The target is the phage gp6-like head-tail connector protein, or possibly one domain of it.

Target sequence: MMSVYEAVVARLATLGYTSTEADRVSLEYLIPKCELDILANINHRELPDGLFYTLVEMAAGQFLFNKKAAGDLEGFDFDSPVKSITEGDISVTFAGASDGSSSAESRFDALLDRMMHPPESTLARFRRLRW
Starting binder, a minibinder of 88 residues: SSAEEEAVMRQLFALVAAEAGSRRGRIAFHAAAFVLLLRFGPRAYRRFKREFRAWRRRNGGDDDDDDDDEDDEEFEALIRLLRRRLRQ

Modelled complex:
Amino acid sequence: MMSVYEAVVARLATLGYTSTEADRVSLEYLIPKCELDILANINHRELPDGLFYTLVEMAAGQFLFNKKAAGDLEGFDFDSPVKSITEGDISVTFAGASDGSSSAESRFDALLDRMMHPPESTLARFRRLRW
Amino acid sequence: SSAEEEAVMRQLFALVAAEAGSRRGRIAFHAAAFVLLLRFGPRAYRRFKREFRAWRRRNGGDDDDDDDDEDDEEFEALIRLLRRRLRQ
Repeated sequence: MMSVYEAVVARLATLGYTSTEADRVSLEYLIPKCELDILANINHRELPDGLFYTLVEMAAGQFLFNKKAAGDLEGFDFDSPVKSITEGDISVTFAGASDGSSSAESRFDALLDRMMHPPESTLARFRRLRW
Repeated sequence: SSAEEEAVMRQLFALVAAEAGSRRGRIAFHAAAFVLLLRFGPRAYRRFKREFRAWRRRNGGDDDDDDDDEDDEEFEALIRLLRRRLRQ
């Protein structure tokens, strides 16, 4: 079984970011913060297993957002997430479909926004009514 | 070490201060205190809470109610998270 911390590090790696020991404090802070944000949203005391990856996505996205806002992503390849997606059989289809007019950085920002803000449909499946 | 504790506290202070004044600022505050409790024990935890609350008051914070009951509820939530992770 993979810990949340290990899963976040792995998720960052798939996005092209290799975490270091200097990142440990930020990640250790973000994981409980994001978990509590989710729990408050769904009125639960414990995170449902079905939201494990949602927590991982949220923490990874917020981490990269904070890094970018602090100017600490110099030299980062903002196309890394897209290249990771297209390495399979889909790469030919994406190349033919073209991603349109937005810049790599703008697409990266949109990805982070989606990671930090889980879809309402995902959260609503687990939401409890307060009684 | 004392130097490591000071460096971590300063880093967490900056992270939480960036969220001060938002609805999520209380969660950020308690998450940072939680990290300090786990790594350096209750003295670091209490020091961070004291110093951050003092900073917030000096910087014109509109929330001056130091409500221990709300803090206890957030702290208990963090303890439940800790218990879950230790079972893994």

Everything below about structure and binding is computed, and none of it has been measured in an assay.

The first design carries Gln88Val, at the loop residue that ends the binder. The model does not settle on a placement for the starting binder, so no contact can be assigned to Gln88. Predicted binding is unchanged, and the reference stays as it is. Val88 has no dependable contact either. Trading a polar side chain for a small greasy one at the chain's end seems to matter little here, though without a trusted pose the reason stays open.

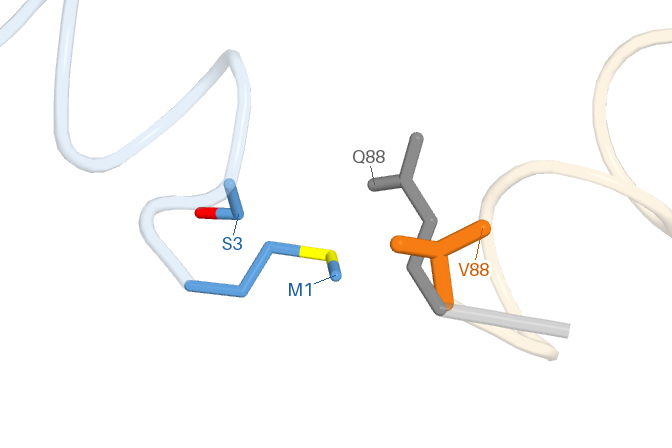
Close-up of Gln88Val, with the old side chain in gray, the new one in orange and the target's Met1 and Ser3 in blue. Here and below, any dashes link polar atoms that lie close in one sampled model; the description keeps to bonds found in a majority of the models.

Next comes Ala32Tyr, in the middle of helix 2. Ala32 is a tiny side chain, and its surroundings in the complex are still undefined. The swap is expected to hurt, so Ala32 stays. No reliable pose appears with Tyr32, so the contacts cannot say why; a large aromatic ring in place of a methyl group may simply need more room than there is.

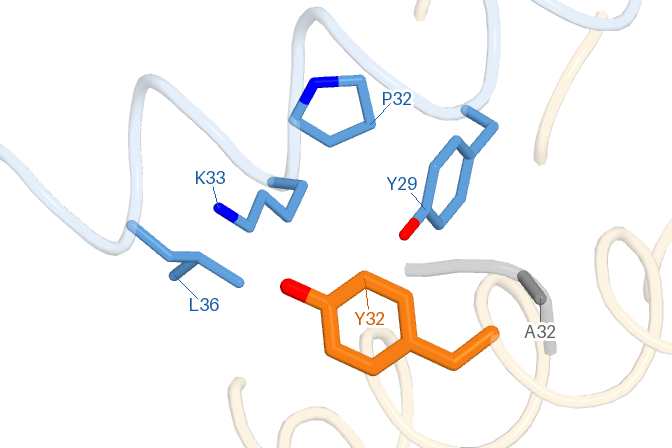
Close-up of Ala32Tyr, with the target's Tyr29, Pro32, Lys33 and Leu36.

Arg80Ala removes a long, positively charged side chain from helix 4, the last helix of the binder. What Arg80 touches in the reference is again unknown. Predicted binding is unchanged by the loss, and the reference keeps Arg80. The placement remains unsettled with Ala80, so the most that can be said is that this charge does not appear to be essential in this background.

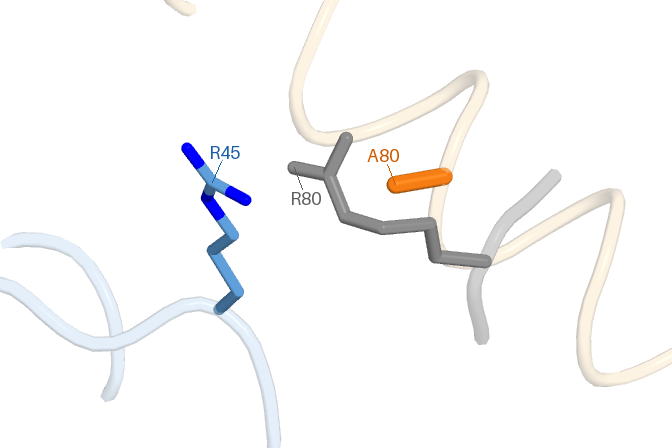
Close-up of Arg80Ala, with the target's Arg45.

In helix 1, Leu12Met exchanges one hydrophobic side chain for another that is longer and more flexible. Leu12 has no assigned partner at this stage. Predicted binding is reduced, and Leu12 is retained. Both residues are greasy, so polarity is unlikely to be the issue; the difference in shape is a more plausible one, but no trustworthy pose is available to test it.

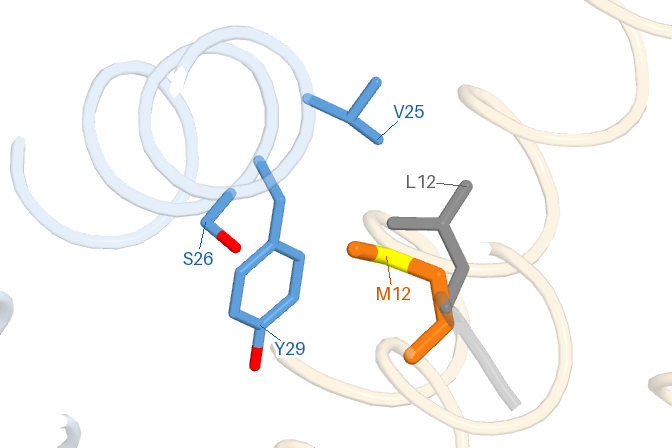
Close-up of Leu12Met, with the target's Val25, Ser26 and Tyr29.

Ile27Arg puts a positive charge near the start of helix 2, where the reference has a purely hydrophobic residue with no defined contact. Predicted binding is improved, and Arg27 becomes part of the reference. The complex now has a usable pose, in which Arg27 packs against the target's Leu36 and Asp37 and forms a salt bridge with Asp37. Opposite charges attract, which probably accounts for much of the gain: isoleucine could offer grease to Leu36 but nothing to the acid beside it.

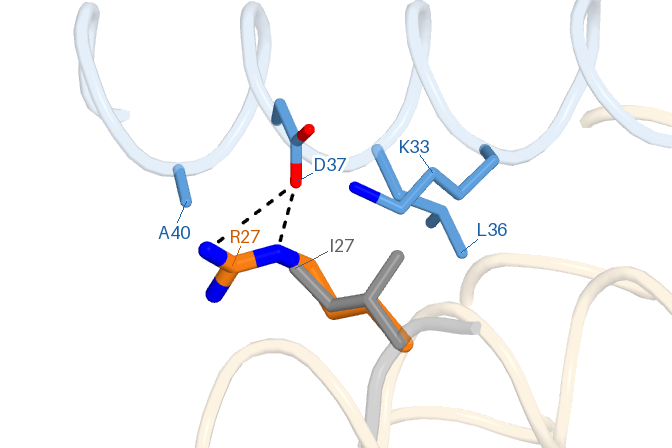
Close-up of Ile27Arg, with the target's Lys33, Leu36, Asp37 and Ala40.

With a pose in hand, Ala32 can be seen resting against the target's Tyr29. The swap Ala32Leu keeps the position hydrophobic but makes it bulkier. Predicted binding is sharply reduced, and the reference holds on to Ala32. The model no longer finds a dependable placement for the binder. Since leucine is as greasy as the site could ask for, size is the likely problem, which also fits the result with tyrosine.

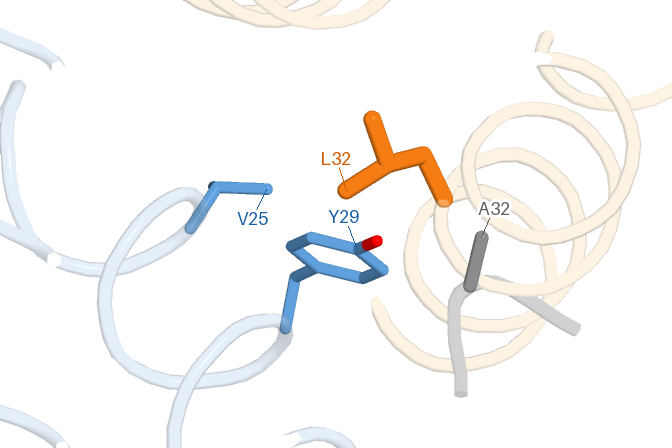
Close-up of Ala32Leu, with the target's Val25 and Tyr29.

The following design makes two swaps in helix 2, Arg24Gln and Ala28Gly. In the reference Arg24 just grazes the target's Lys33, while Ala28 packs against Tyr29 and Lys33. Together they are expected to help, and both are carried forward. Gln24 has no lasting contact with the target, and Gly28 touches Tyr29 and Lys33 only lightly. Elsewhere, the binder's Leu78 now packs on Pro32, and its Arg84 forms a salt bridge with Asp49. Removing a positive charge from the neighborhood of Lys33 may be part of the benefit, but the two swaps were never separated, so neither can be credited alone.

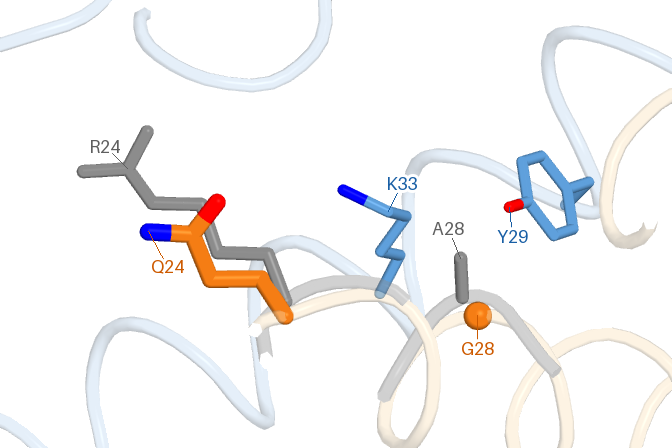
Close-up of Arg24Gln and Ala28Gly, with the target's Tyr29 and Lys33.

Another paired design combines Val8Met in helix 1 with Leu78Trp in helix 4. Val8 packs on the target's Val25, and Leu78 lies against Pro32 and Leu36. Predicted binding is reduced, and neither swap is kept. Both new side chains hold the same partners as the old ones. The changes lie nearby: Arg80 gives up its packing on Arg45 and its hydrogen bond to that residue's backbone, and Leu81 moves its packing from Glu35 to Arg45, while Arg27 gains Ala40. The bulk of tryptophan may have shifted helix 4, but the pair leaves the responsibility undivided.

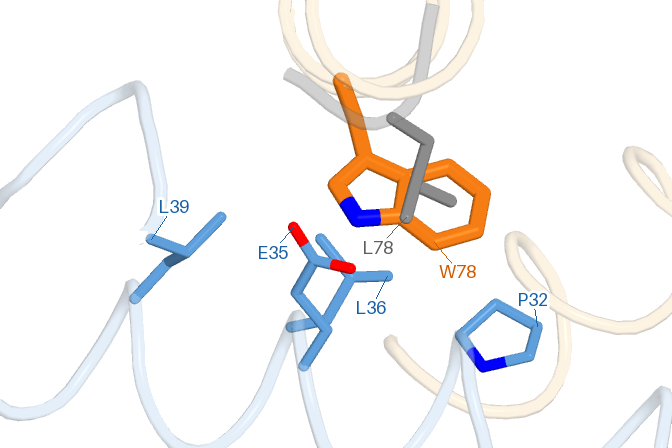
Close-up of Leu78Trp from the paired design, with the target's Pro32, Glu35, Leu36 and Leu39.

Leu81Ile is a subtle exchange in helix 4, two side chains with the same atoms in a different arrangement. Leu81 packs against the target's Glu35. Predicted binding is unchanged, and Leu81 remains. Ile81 makes the same contact with Glu35, which is consistent with the flat result: neither side chain can offer this acid anything polar.

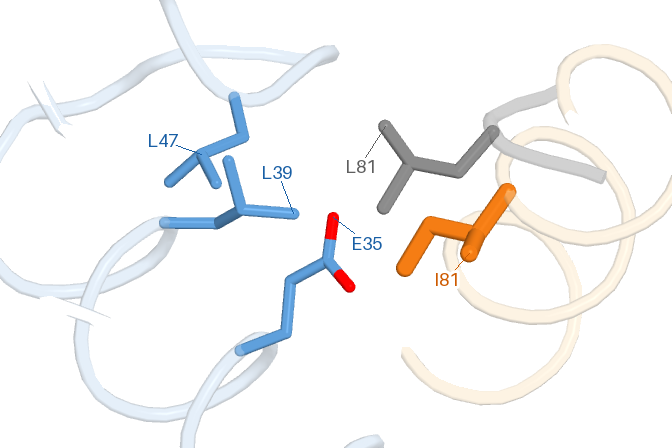
Close-up of Leu81Ile, with the target's Glu35, Leu39 and Leu47.

Ala32Met returns to the small residue that sits on Tyr29, this time with a long, flexible, hydrophobic replacement. The swap is expected to hurt badly, and Ala32 is kept. As with leucine, the reliable pose disappears. Methionine's flexibility does not rescue it, so the tight space beside Tyr29 is again the likeliest explanation.

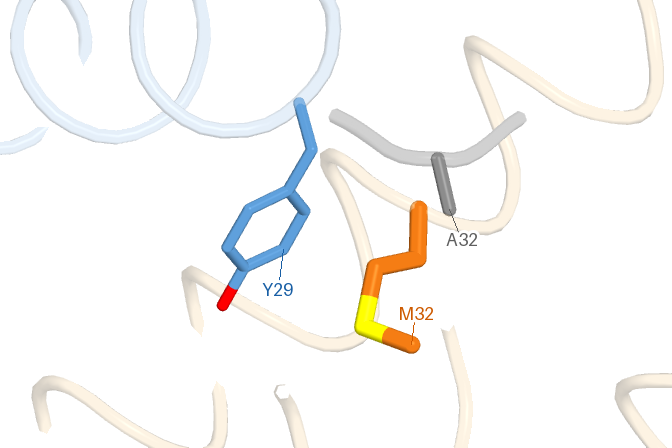
Close-up of Ala32Met, with the target's Tyr29.

One residue earlier in helix 2, Ala31 packs against the target's Tyr29, Pro32 and Lys33. The swap is Ala31Pro. Predicted binding falls steeply, and the reference is left alone. Pro31 still reaches all three of those residues, but Arg27 no longer packs on Leu36 and Asp37, and Leu78 loses Pro32. Proline is poorly tolerated inside helices, so the damage probably comes through the backbone rather than through the contacts of residue 31 itself.

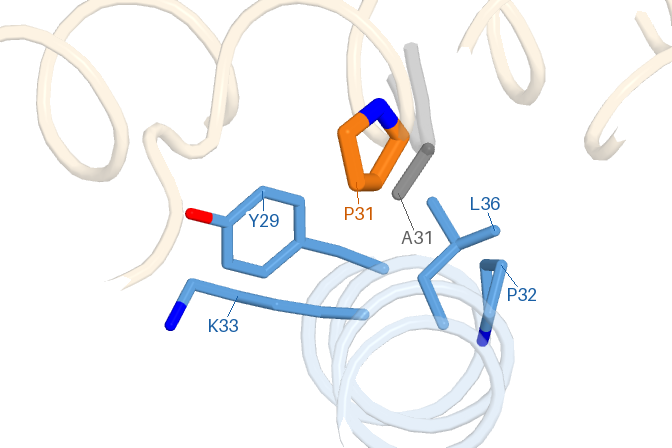
Close-up of Ala31Pro, with the target's Tyr29, Pro32, Lys33 and Leu36.

Leu12Phe revisits helix 1, where Leu12 can now be seen packing on the target's Val25 and Tyr29. The swap brings in a larger, aromatic side chain. It is expected to hurt badly, so Leu12 stays. No dependable placement survives. Phenylalanine is hydrophobic too, which suggests that the pocket formed with Val25 and Tyr29 is particular about size and shape; the milder loss with methionine points the same way.

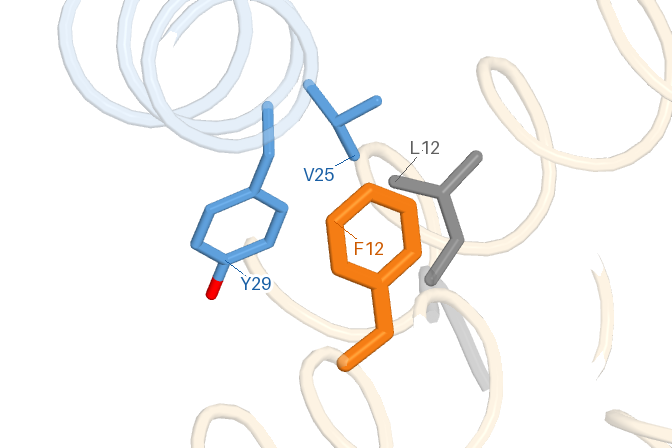
Close-up of Leu12Phe, with the target's Val25 and Tyr29.

Leu81Tyr gives helix 4 an aromatic ring with a hydroxyl group, at the position where leucine packs on Glu35. Predicted binding is improved, and Tyr81 joins the reference. Tyr81 hydrogen-bonds to Glu35 and to the backbone of Leu47, and packs on Glu35, Leu39 and Glu46. Around it, Arg27 gains Ala40, Leu82 gains Pro32 and Arg85 gains Glu35, while Leu78 loses Pro32 and Arg80 loses both its contacts with Arg45. The likely advantage is that tyrosine pairs a broad hydrophobic surface with a polar group, which neither leucine nor isoleucine has.

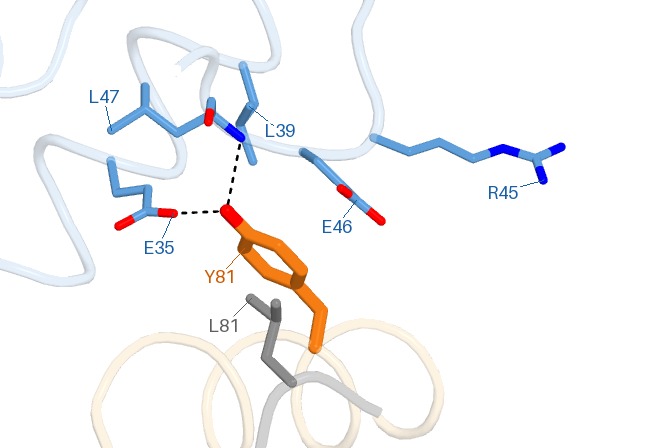
Close-up of Leu81Tyr, with the old binder laid onto the new pose and the target's Glu35, Leu39, Arg45, Glu46 and Leu47.

Ala31Glu places a longer, negatively charged side chain where Ala31 packs on Tyr29, Pro32 and Lys33. Predicted binding is sharply reduced, and Ala31 is retained. The confident pose is gone. An acid near Lys33 might look attractive on charge alone, so the extra size, or the cost of crowding a charge against Tyr29 and Pro32, probably outweighs it.

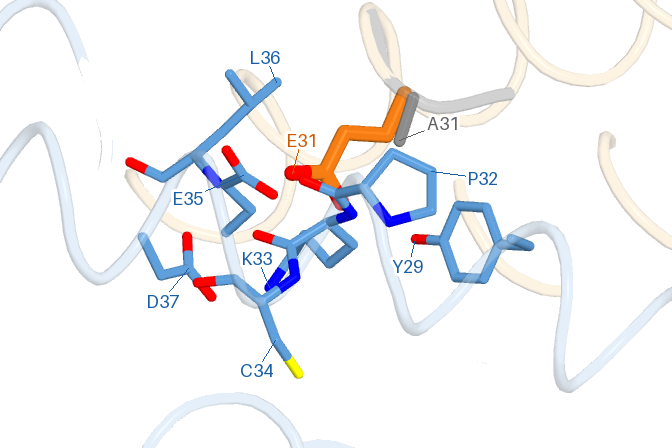
Close-up of Ala31Glu, with the variant laid onto the earlier design's pose and the target's Tyr29, Pro32 and Lys33 among the residues drawn.

In Leu82Ile, a helix 4 leucine that packs on the target's Pro32 is exchanged for its isomer. The swap is expected to hurt badly, and Leu82 stays in the reference. Ile82 keeps no steady contact with the target; Tyr81 also loses Leu39, and Arg85 loses Glu35. Size and greasiness are essentially the same, so the branching of the side chain is the probable difference, and here, unlike at position 81, it appears to matter a great deal.

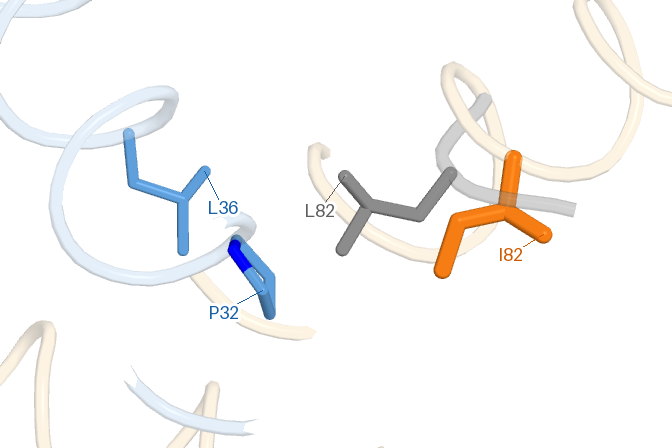
Close-up of Leu82Ile, with the target's Pro32 and Leu36.

Arg53Lys keeps the positive charge in helix 3. Arg53 has no steady contact with the target. Predicted binding is unchanged, and the reference carries on with arginine. Lys53 is equally far from the action, which fits a like-for-like change of charge away from the interface.

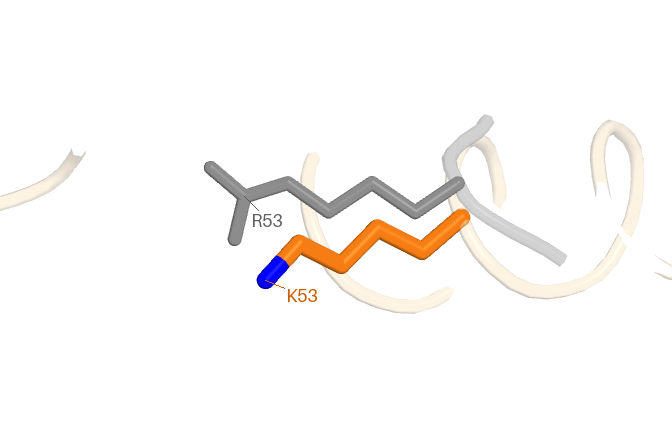
Close-up of Arg53Lys, with no target residue near enough to be drawn.

Near the end of helix 1, Glu19 forms a salt bridge with the target's Lys33. Glu19Gln retains nearly the same shape but removes the negative charge. Predicted binding is reduced, and Glu19 is kept. Gln19 merely brushes Tyr29 and Lys33, and Arg85 loses its packing on Glu35. The missing charge attraction to Lys33 is the most direct explanation.

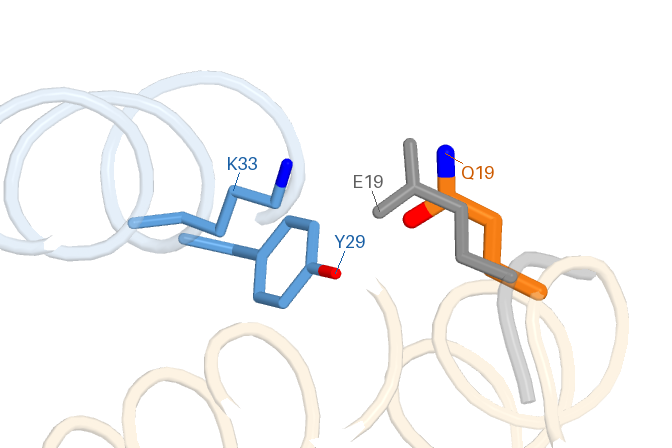
Close-up of Glu19Gln, with the target's Tyr29 and Lys33.

Leu78Gln replaces a hydrophobic side chain in helix 4 with a polar one. Leu78 packs on the target's Leu36. The swap is expected to help, and Gln78 is taken into the reference. Yet Gln78 packs on Leu36 just as leucine did, with no new partner, so the contacts do not explain the gain.

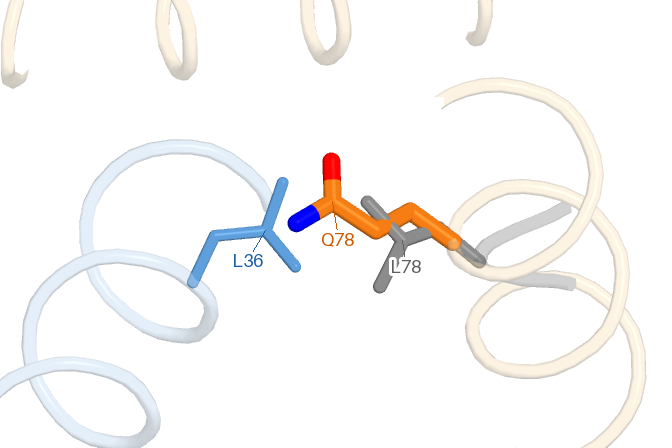
Close-up of Leu78Gln, with the target's Leu36.

His30Ala trims a ring in helix 2 down to a methyl group. His30 makes only a marginal contact with the target's Leu36. Predicted binding is improved, and Ala30 is adopted. Ala30 has the same faint contact with Leu36, so the local view offers little reason. The visible change is in helix 4, where Arg84 now forms a salt bridge with Glu46; that attraction may contribute, although how the swap leads to it is unclear.

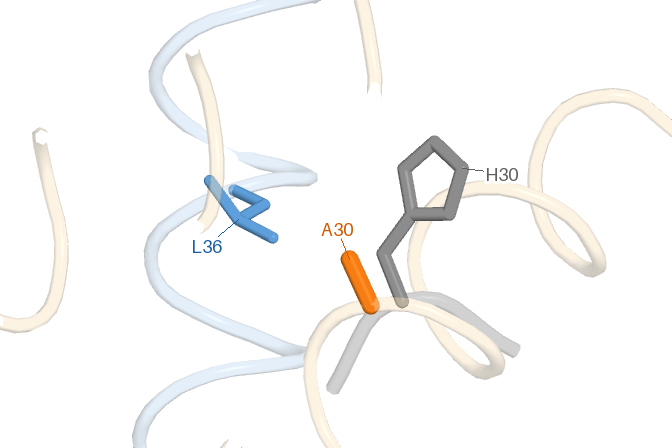
Close-up of His30Ala, with the target's Leu36.

This last design is the best overall, with predicted binding far better than the starting binder's and a confident interface. It carries Arg24Gln, Ile27Arg, Ala28Gly, His30Ala, Leu78Gln and Leu81Tyr.

Best binder sequence: SSAEEEAVMRQLFALVAAEAGSRQGRRGFAAAAFVLLLRFGPRAYRRFKREFRAWRRRNGGDDDDDDDDEDDEEFEAQIRYLRRRLRQ

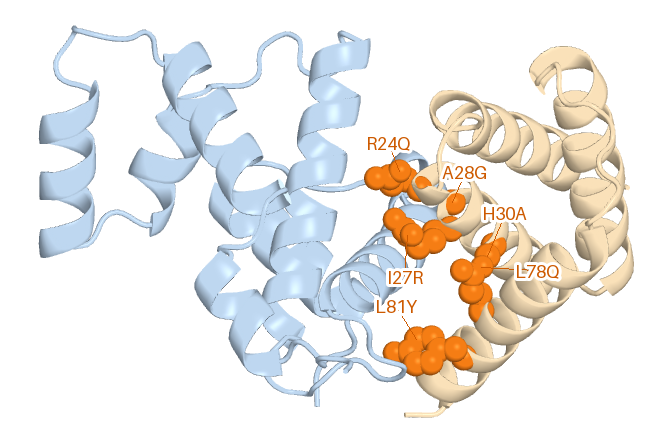
The whole complex, target in pale blue and binder in pale orange, with the side chains that differ from the start shown as orange spheres.

What the predictions favor is a binder that lays three helices, 1, 2 and 4, over a greasy strip of the target made of Val25, Tyr29, Pro32 and Leu36, and answers the charges around it. Helix 1 supplies hydrophobic side chains to Val25 and Tyr29, and position 12 favors leucine over both methionine and phenylalanine. Glu19, at the far end of that helix, is best left acidic to pair with Lys33.

Helix 2 needs small residues where it comes close. Position 32 favors alanine: leucine, methionine and tyrosine are all predicted to be worse, the tyrosine in a background with no settled pose. Position 31 also favors alanine over proline or glutamate. Position 27 favors arginine, facing Asp37. Glutamine at 24 and glycine at 28 are favored only as a pair.

On helix 4, tyrosine at 81 is favored for reaching Glu35 and the backbone of Leu47, and leucine at 82 for packing on Pro32 and Leu36. Arg84 and Arg85 suit the acidic Glu46 and Glu35. Glutamine is favored over leucine at 78, for reasons the contacts leave open, and the case against tryptophan there is clouded by the swap made alongside it.

The things to avoid, then, are bulk against Tyr29 at positions 31 and 32, proline within helix 2, loss of the charge that meets Lys33, and the assumption that one hydrophobic residue can stand in for another at positions 12 and 82.